How does a small protein grip a surface that mixes greasy side chains with polar and charged ones? That was the problem posed by subunit IIA of a bacterial PTS sugar transporter, where helices, strands and loops present leucine, isoleucine and methionine alongside histidine and arginine. No binder here was ever made or assayed; structures and outcomes alike were computed.

The target: MLLSELLKADSIHLDLTSTDKQSLFQDALQRLHARGHVSEPATVLLDLEVRENIMSTGIGQGVAIPHAQSEGVPATHLSLWRPRKPVEFEAMDEQPVDLIFMILGPRGIGNEHVKILAKISRLLHGSEFRERLRRAASPAEILATIRDFEAR

The starting binder: EDYLEFDDIELYEFDDDDDVVFLLQGEDEDGTEYVLIAFPGFDLFAIANSGGFAIFFRPVEDNLTIEEWEELALEIFENADEYFKEFNKLLLEQ

In silico complex, binder last:
Amino acid sequence: MLLSELLKADSIHLDLTSTDKQSLFQDALQRLHARGHVSEPATVLLDLEVRENIMSTGIGQGVAIPHAQSEGVPATHLSLWRPRKPVEFEAMDEQPVDLIFMILGPRGIGNEHVKILAKISRLLHGSEFRERLRRAASPAEILATIRDFEAR
Amino acid sequence: EDYLEFDDIELYEFDDDDDVVFLLQGEDEDGTEYVLIAFPGFDLFAIANSGGFAIFFRPVEDNLTIEEWEELALEIFENADEYFKEFNKLLLEQ
């Protein structure tokens, strides 16, 4: 399974105006709810916050991978969020975050999150991929970039 | 002690100045699948499992050699269930 097949254009959001982590999660979950990927946004927000508050998912270099299992998530879903301005995430390198890969899944045993994480790690390996995502003008260009790097 | 059996070790080696991505996959004695993923450009491992799927990020020292990454990866992976027990305890305290 390719990451470019899992991540859909309607799950790529480049214009997020949120200025902090909490408002970013709220805005993201409202948009995912409107598109049918989240059935219970308040429940998912709580589950996301519980995980995030234990240890930030800001892994450095402007990247965060917030994630949760929740009864409000009917199926495993990957979304990409790029705020207009970098957002404070309490990241491991103390830098703000402008590339957010959100991984949501239903409760229960499964390995889809693991497969998504492995694919993300391979693409995030080099700075060129991250810089291309930052410069992309549209969700279509994001997907084209992902396809280009997966073929390498 | 809890003992993890390994299915694969995948190493991605790149030209000069490229990072290496490791992917270790295995099971514990209860059949829970674990995956350890190196993020060398970020100086960390991500640890995930099929049973609870909180992704645990474990920082490592910078400037490790490939051999040191491999040795540390095996050590972390052999104790993967301990990381999730500690992590789940912290989740319950929220």
């Amino acid at each position: 399974m390719l990451l470019s097949e899992l991540l859909k254009a309607d799950s790529i959001h480049l214009d997020l105006t949120s200025t902090d982590k909490q408002s970013l999660f709220q805005d993201a979950l409202q948009r995912l709810h409107a598109r049918g990927h989240v059935s219970e946004p308040a429940t998912v927000l709580l589950d996301l916050e519980v995980r995030e508050n234990i240890m930030s998912t800001g892994i450095g270099q402007g990247v965060a991978i917030p994630h949760a299992q929740s009864e409000g998530v009917p199926a495993t879903h990957l979304s990409l969020w790029r705020p207009r301005k970098p957002v404070e995430f309490e990241a491991m390198d103390e830098q703000p975050v402008d590339l957010i890969f959100m991984i949501l899944g239903p409760r229960g045993i499964g390995n889809e999150h693991v497969k998504i994480l492995a694919k993300i790690s391979r693409l995030l390996h080099g700075s060129e991929f991250r810089e291309r995502l930052r410069r992309a003008a549209s969700p279509a260009e994001i997907l084209a970039t992902i396809r280009d790097f997966e073929a390498r | 002690e809890d003992y993890l059996e390994f299915d694969d070790i995948e190493l991605y080696e790149f030209d000069d100045d490229d990072d290496v991505v490791f992917l270790l996959q295995g099971e514990d004695e209860d059949g829970t699948e674990y995956v350890l993923i190196a993020f060398p450009g970020f100086d960390l491992f991500a640890i995930a499992n099929s049973g609870g799927f909180a992704i645990f990020f474990r920082p490592v020292e910078d400037n490790l050699t490939i051999e040191e990454w491999e040795e540390l990866a095996l050590e972390i992976f052999e104790n993967a269930d301990e990381y999730f027990k500690e992590f789940n305890k912290l989740l319950l305290e929220q």

Each mutant was compared with its parent, the best design up to that point.

## Mutant 1: Phe87Met

On the matter of Phe87Met, predicted binding was essentially unaffected. The binder's helical Phe87 had rested against the target's Arg51 and Ile54, whereas methionine only grazed Ile54. The ring's extra contact seemed dispensable, but the parent stayed.

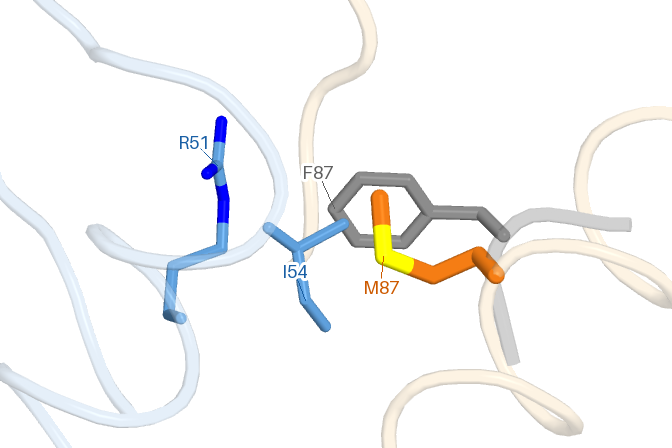
Phe87Met beside target Arg51 and Ile54, with the old side chain gray, the new one orange and target residues blue. These views use one predicted model apiece and draw its polar contacts as dashes; the discussion ignores those that don't recur across predictions.

## Mutant 2: Ile37Arg

Ile37Arg in the binder greatly weakened predicted binding. From the third strand, isoleucine had lain against the target's Leu117 and Ala118; with arginine, no reliable complex emerged. A long, charged side chain probably suited that nonpolar patch poorly.

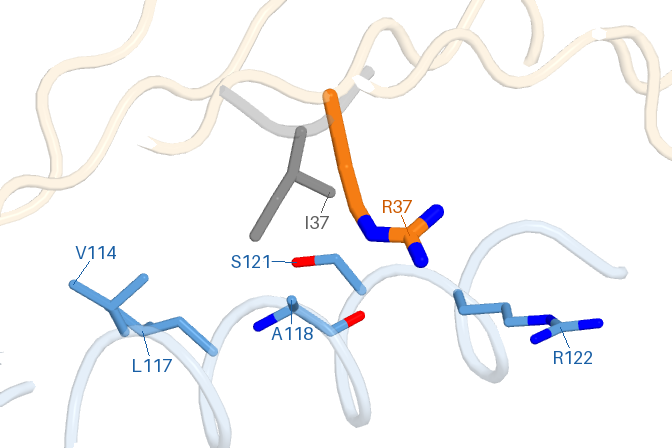
Ile37Arg with target Val114, Leu117, Ala118, Ser121 and Arg122.

## Mutant 3: Leu90Trp

On this prediction, Leu90Trp would make binding far weaker. Leucine in the binder's helix had met the target's Ile54, but the mutant could not be placed with confidence. Tryptophan is also hydrophobic, so its shape or bulk was the likelier trouble.

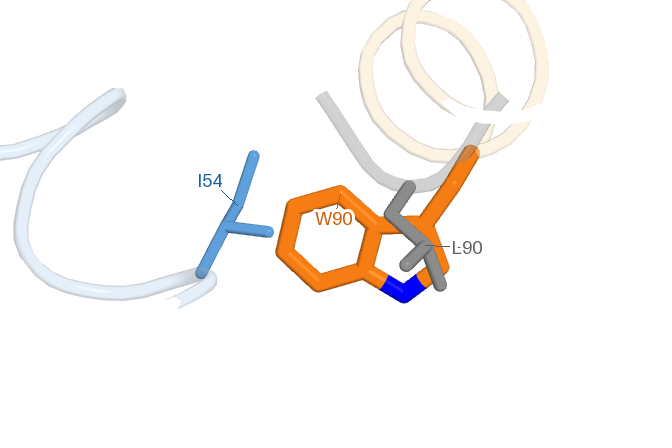
Leu90Trp, laid onto the parent's pose, with target Ile54.

## Mutant 4: Ile37Asn

Taken on its own, Ile37Asn appeared to disfavor binding strongly in the model. Again, contact with the target's Leu117 and Ala118 gave way to an uncertain pose. Since asparagine is small and neutral, the shared problem with arginine was probably polarity.

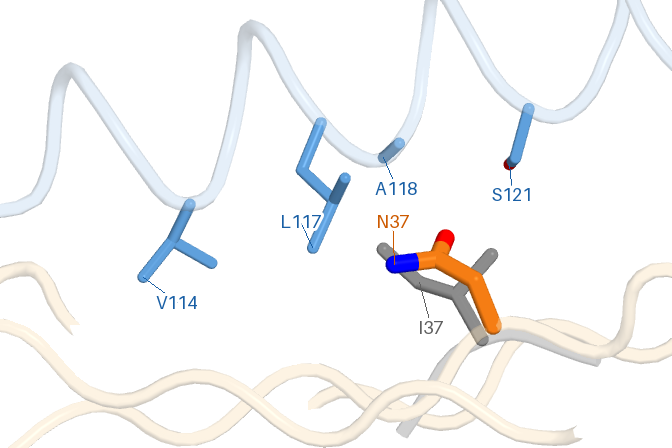
Ile37Asn with target Val114, Leu117, Ala118 and Ser121.

## Mutant 5: Ile55Gln

With Ile55Gln, predicted binding suffered. In the binder's fifth strand, isoleucine had touched the target's His67 and Leu117 while its backbone hydrogen-bonded to Arg51 and His67. Glutamine lay against the target's Met55 instead. New contacts from binder Phe14 to target Lys115, and binder Arg58 to the target's Met92 backbone, did not compensate. Isoleucine's branched, strand-favoring shape may have mattered.

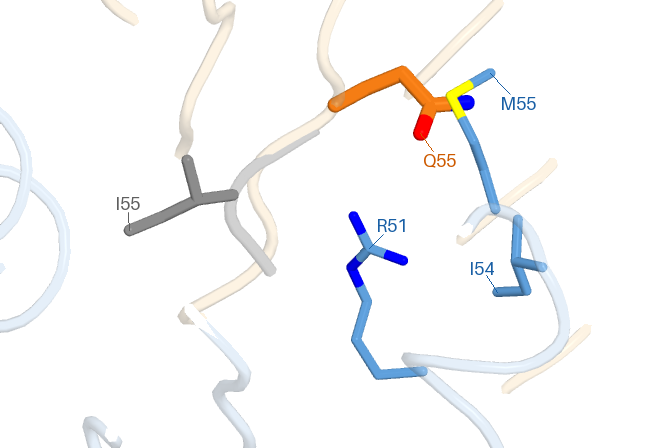
Ile55Gln with target Arg51, Ile54 and Met55, the parent laid onto the new pose.

## Mutant 6: Leu44Ala

Leu44Ala weakened the binder's computed hold on the target. Leucine had reached from the fourth strand to the target's Ile59 and Met92. Alanine made no consistent contact and the pose shifted, presumably because a methyl group could not fill that hydrophobic space.

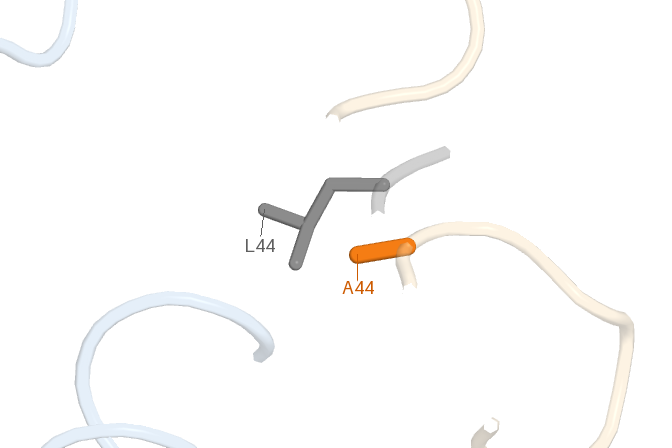
Leu44Ala, the parent laid onto the new pose, with no target residue near enough to draw.

## Mutant 7: Val21Phe

On this prediction, Val21Phe would make binding stronger. Valine, in the binder's second strand, had only brushed the target's His125, and phenylalanine only brushed Ala118. Such faint contacts did not explain the gain. The mutant became the parent.

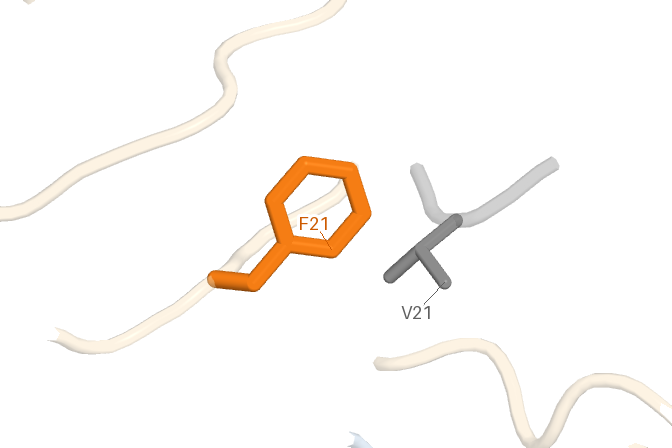
Val21Phe, the earlier binder laid onto the new pose, with no target residue near enough to draw.

## Mutant 8: Leu44Asn

By itself, Leu44Asn appeared to disfavor modelled binding heavily. Leucine's fit against the target's Ile59 and Met92 was gone, and no dependable pose remained. Asparagine is near leucine in size, but its amide would likely find few hydrogen-bond partners among those side chains.

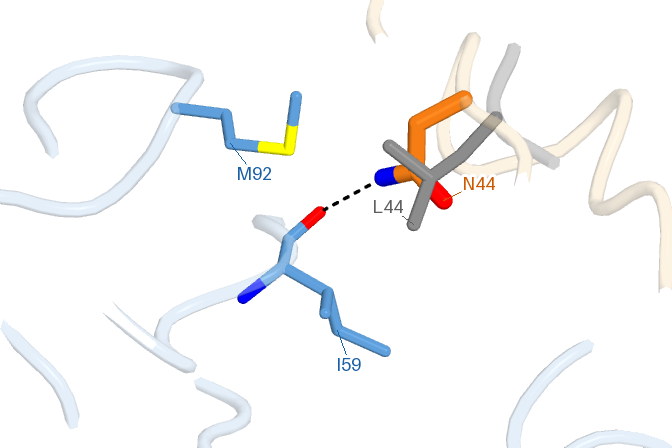
Leu44Asn with target Ile59 and Met92.

## Mutant 9: Leu90Ile

As for Leu90Ile, predicted binding declined. Isoleucine still met the target's Ile54, but elsewhere the binder's Leu44 lost the target's Met92. Together with the tryptophan result, this suggested that leucine's particular shape mattered; isoleucine also fits helices less comfortably.

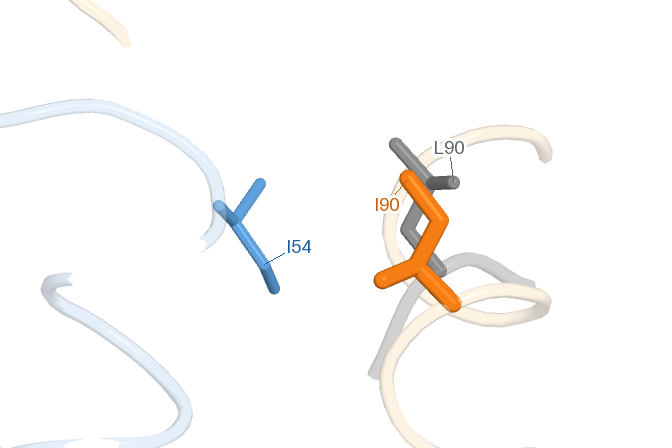
Leu90Ile with target Ile54.

## Mutant 10: Phe42Val

Phe42Val in the binder sharply weakened predicted binding. From a loop, the ring had nestled among the target's Ile59, Gly60, Gln61, Val63, Leu124 and Arg130. Valine yielded no trustworthy complex, probably being too small to span that pocket.

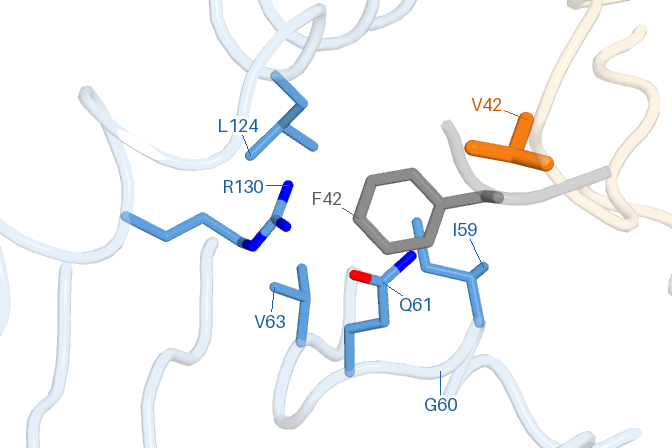
Phe42Val, laid onto the parent's pose, with target Ile59, Gly60, Gln61, Val63, Leu124 and Arg130.

## Mutant 11: Gly51Thr

By this calculation, Gly51Thr would leave binding much the same. Both residues in this binder loop merely skimmed the target's Gln69 and Gly110, so there seemed to be room for a small, neutral side chain. The binder's Asp19 gained contact with the target's His125, but the parent was kept.

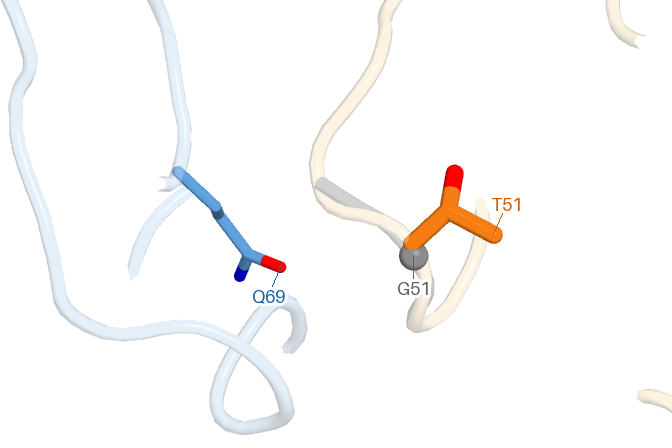
Gly51Thr with target Gln69.

## Mutant 12: Leu91Trp

Taken alone, Leu91Trp appeared to disfavor predicted binding severely. The helical leucine had covered the target's Val50 and Ile54; tryptophan found no lasting partner, and the binder's Gln94 lost Val50 too. A new backbone hydrogen bond from binder Gly51 to target Gln69 was not enough. The indole was probably too bulky to sit as leucine had.

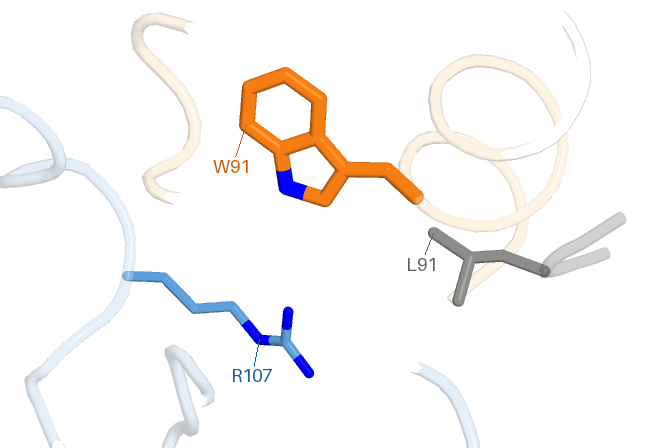
Leu91Trp with target Arg107, the parent laid onto the new pose.

## Mutant 13: Arg58Tyr

On the matter of Arg58Tyr, computed binding suffered. This loop arginine had hydrogen-bonded to the target's Ile59 backbone and leaned on Met92, while tyrosine held neither. The pose shifted: backbone hydrogen bonds to the target's Arg51 and His67 passed from binder Ala54 to Ile55, and binder Phe53 left Arg51, though Asp19 gained the target's His125. Arginine's flexible reach may have helped set the alignment.

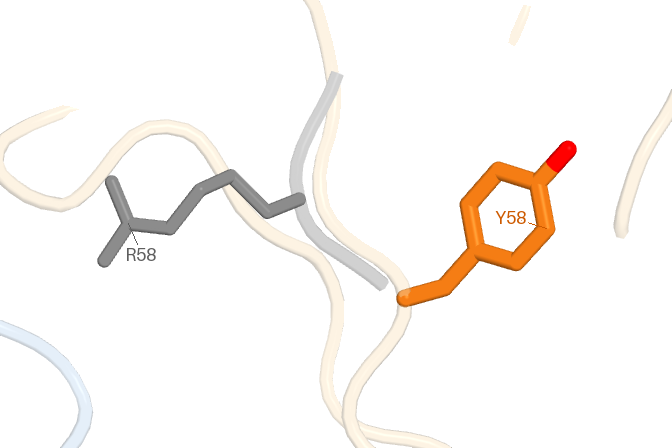
Arg58Tyr, the parent laid onto the new pose, with no target residue near enough to draw.

## Mutant 14: Leu44Met

Leu44Met greatly weakened the binder's predicted grip. Methionine kept leucine's contacts with the target's Ile59 and Met92, but the binder's Phe39 lost the target's Ile59 and Ile65. Considering alanine and asparagine as well, this position seemed to need leucine's shape as much as its greasiness.

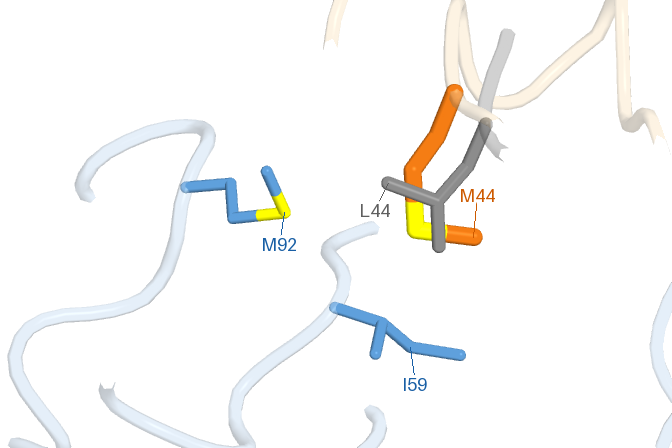
Leu44Met with target Ile59 and Met92.

## Mutant 15: Phe39Asp

On this prediction, Phe39Asp would strengthen binding. The ring, in the binder's third strand, had contacted the target's Ile59, Ile65, Leu117 and Ser121. Aspartate instead lay against His125 and hydrogen-bonded to it.

Elsewhere, binder Asp18 gained a hydrogen bond to target Ser127, the Asp19 backbone gained one to His125, and binder Phe14 reached target Arg122. Binder Ile37 and Phe56 lost the target's Ala118 and Met92, respectively. The polar network apparently outweighed the lost packing, and this mutant became the parent.

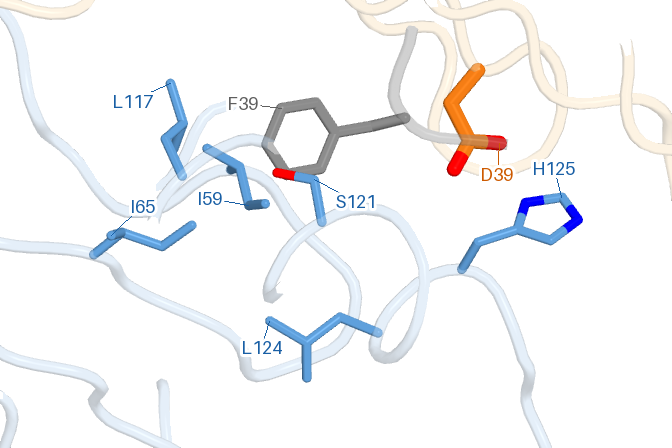
Phe39Asp with target Ile59, Ile65, Leu117, Ser121, Leu124 and His125.

## Mutant 16: Gly51Asp

On its own, Gly51Asp appeared to disfavor modelled binding strongly. Glycine had grazed the target's Gln69, and aspartate grazed Gln69 and Gly110, which explained little. However, binder Asp18 and Asp19 lost their hydrogen bonds to target Ser127 and His125. Threonine had been tolerated in an earlier parent, so charge may have been the difficulty.

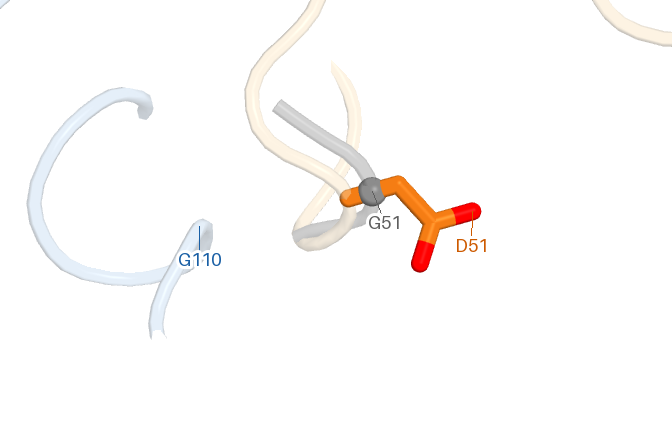
Gly51Asp with target Gly110.

## Mutant 17: Ile55Leu

With Ile55Leu, predicted binding suffered badly. In this parent, isoleucine sat against the target's Met55, which leucine hardly reached. Binder Asp18 and Asp19 lost the same hydrogen bonds, and binder Ile37 left target Leu117. New contacts from binder Gly52 and Phe56 to target His113 and Met92, respectively, did not make up for it. Like glutamine, leucine lacks isoleucine's branch next to the backbone, which may have steadied the strand.

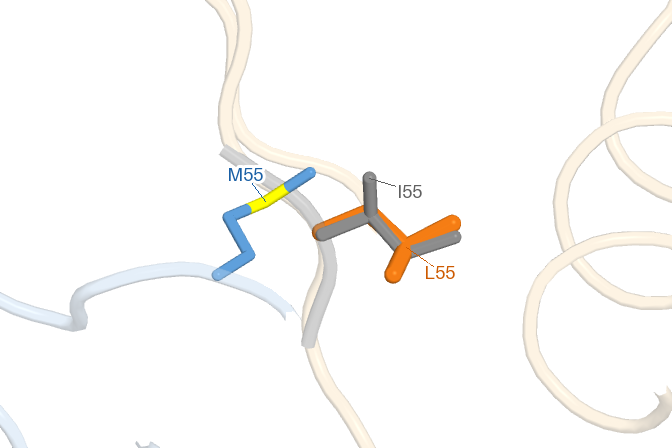
Ile55Leu with target Met55.

## What this target wanted

The best design carried Val21Phe+Phe39Asp. It had a confidently modelled interface, with far better predicted binding than the start, and its Phe21 now lay against the target's Ser121, Arg122 and His125.

The final binder: EDYLEFDDIELYEFDDDDDVFFLLQGEDEDGTEYVLIADPGFDLFAIANSGGFAIFFRPVEDNLTIEEWEELALEIFENADEYFKEFNKLLLEQ

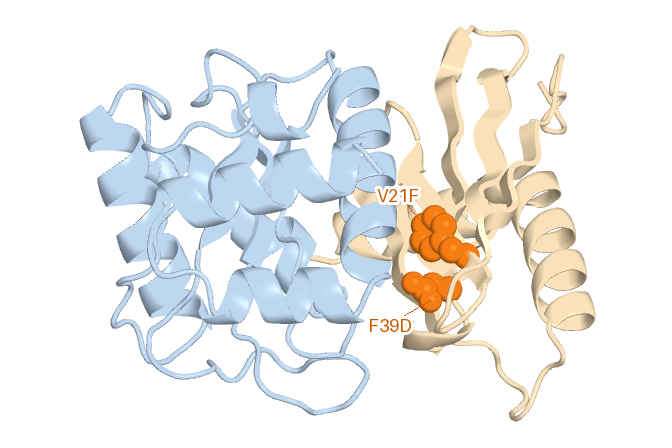
The final complex, with the target pale blue, the binder pale orange and the changed side chains as orange spheres.

The predictions favored closely fitted hydrophobic side chains on the binder: Ile37 against the target's Leu117, Phe42 in the pocket by Ile59 and Leu124, Leu44 against Ile59 and Met92, Ile55 against Met55, and Leu90 and Leu91 over Ile54. Around the target's His125 and Ser127, they favored hydrogen bonds from binder Asp39, Asp18 and the Asp19 backbone, with aromatic Phe21 alongside. They also favored keeping binder Arg58, which reached the backbone of the target's loop at Met92.

Binder position 87 tolerated methionine and position 51 threonine. The predictions argued against polar residues at binder positions 37, 44 and 55, a small residue at 42 or 44, tryptophan at 90 or 91, and aspartate at 51. Even conservative hydrophobic swaps at 44, 55 and 90 weakened predicted binding, suggesting that shape counted as much as chemistry.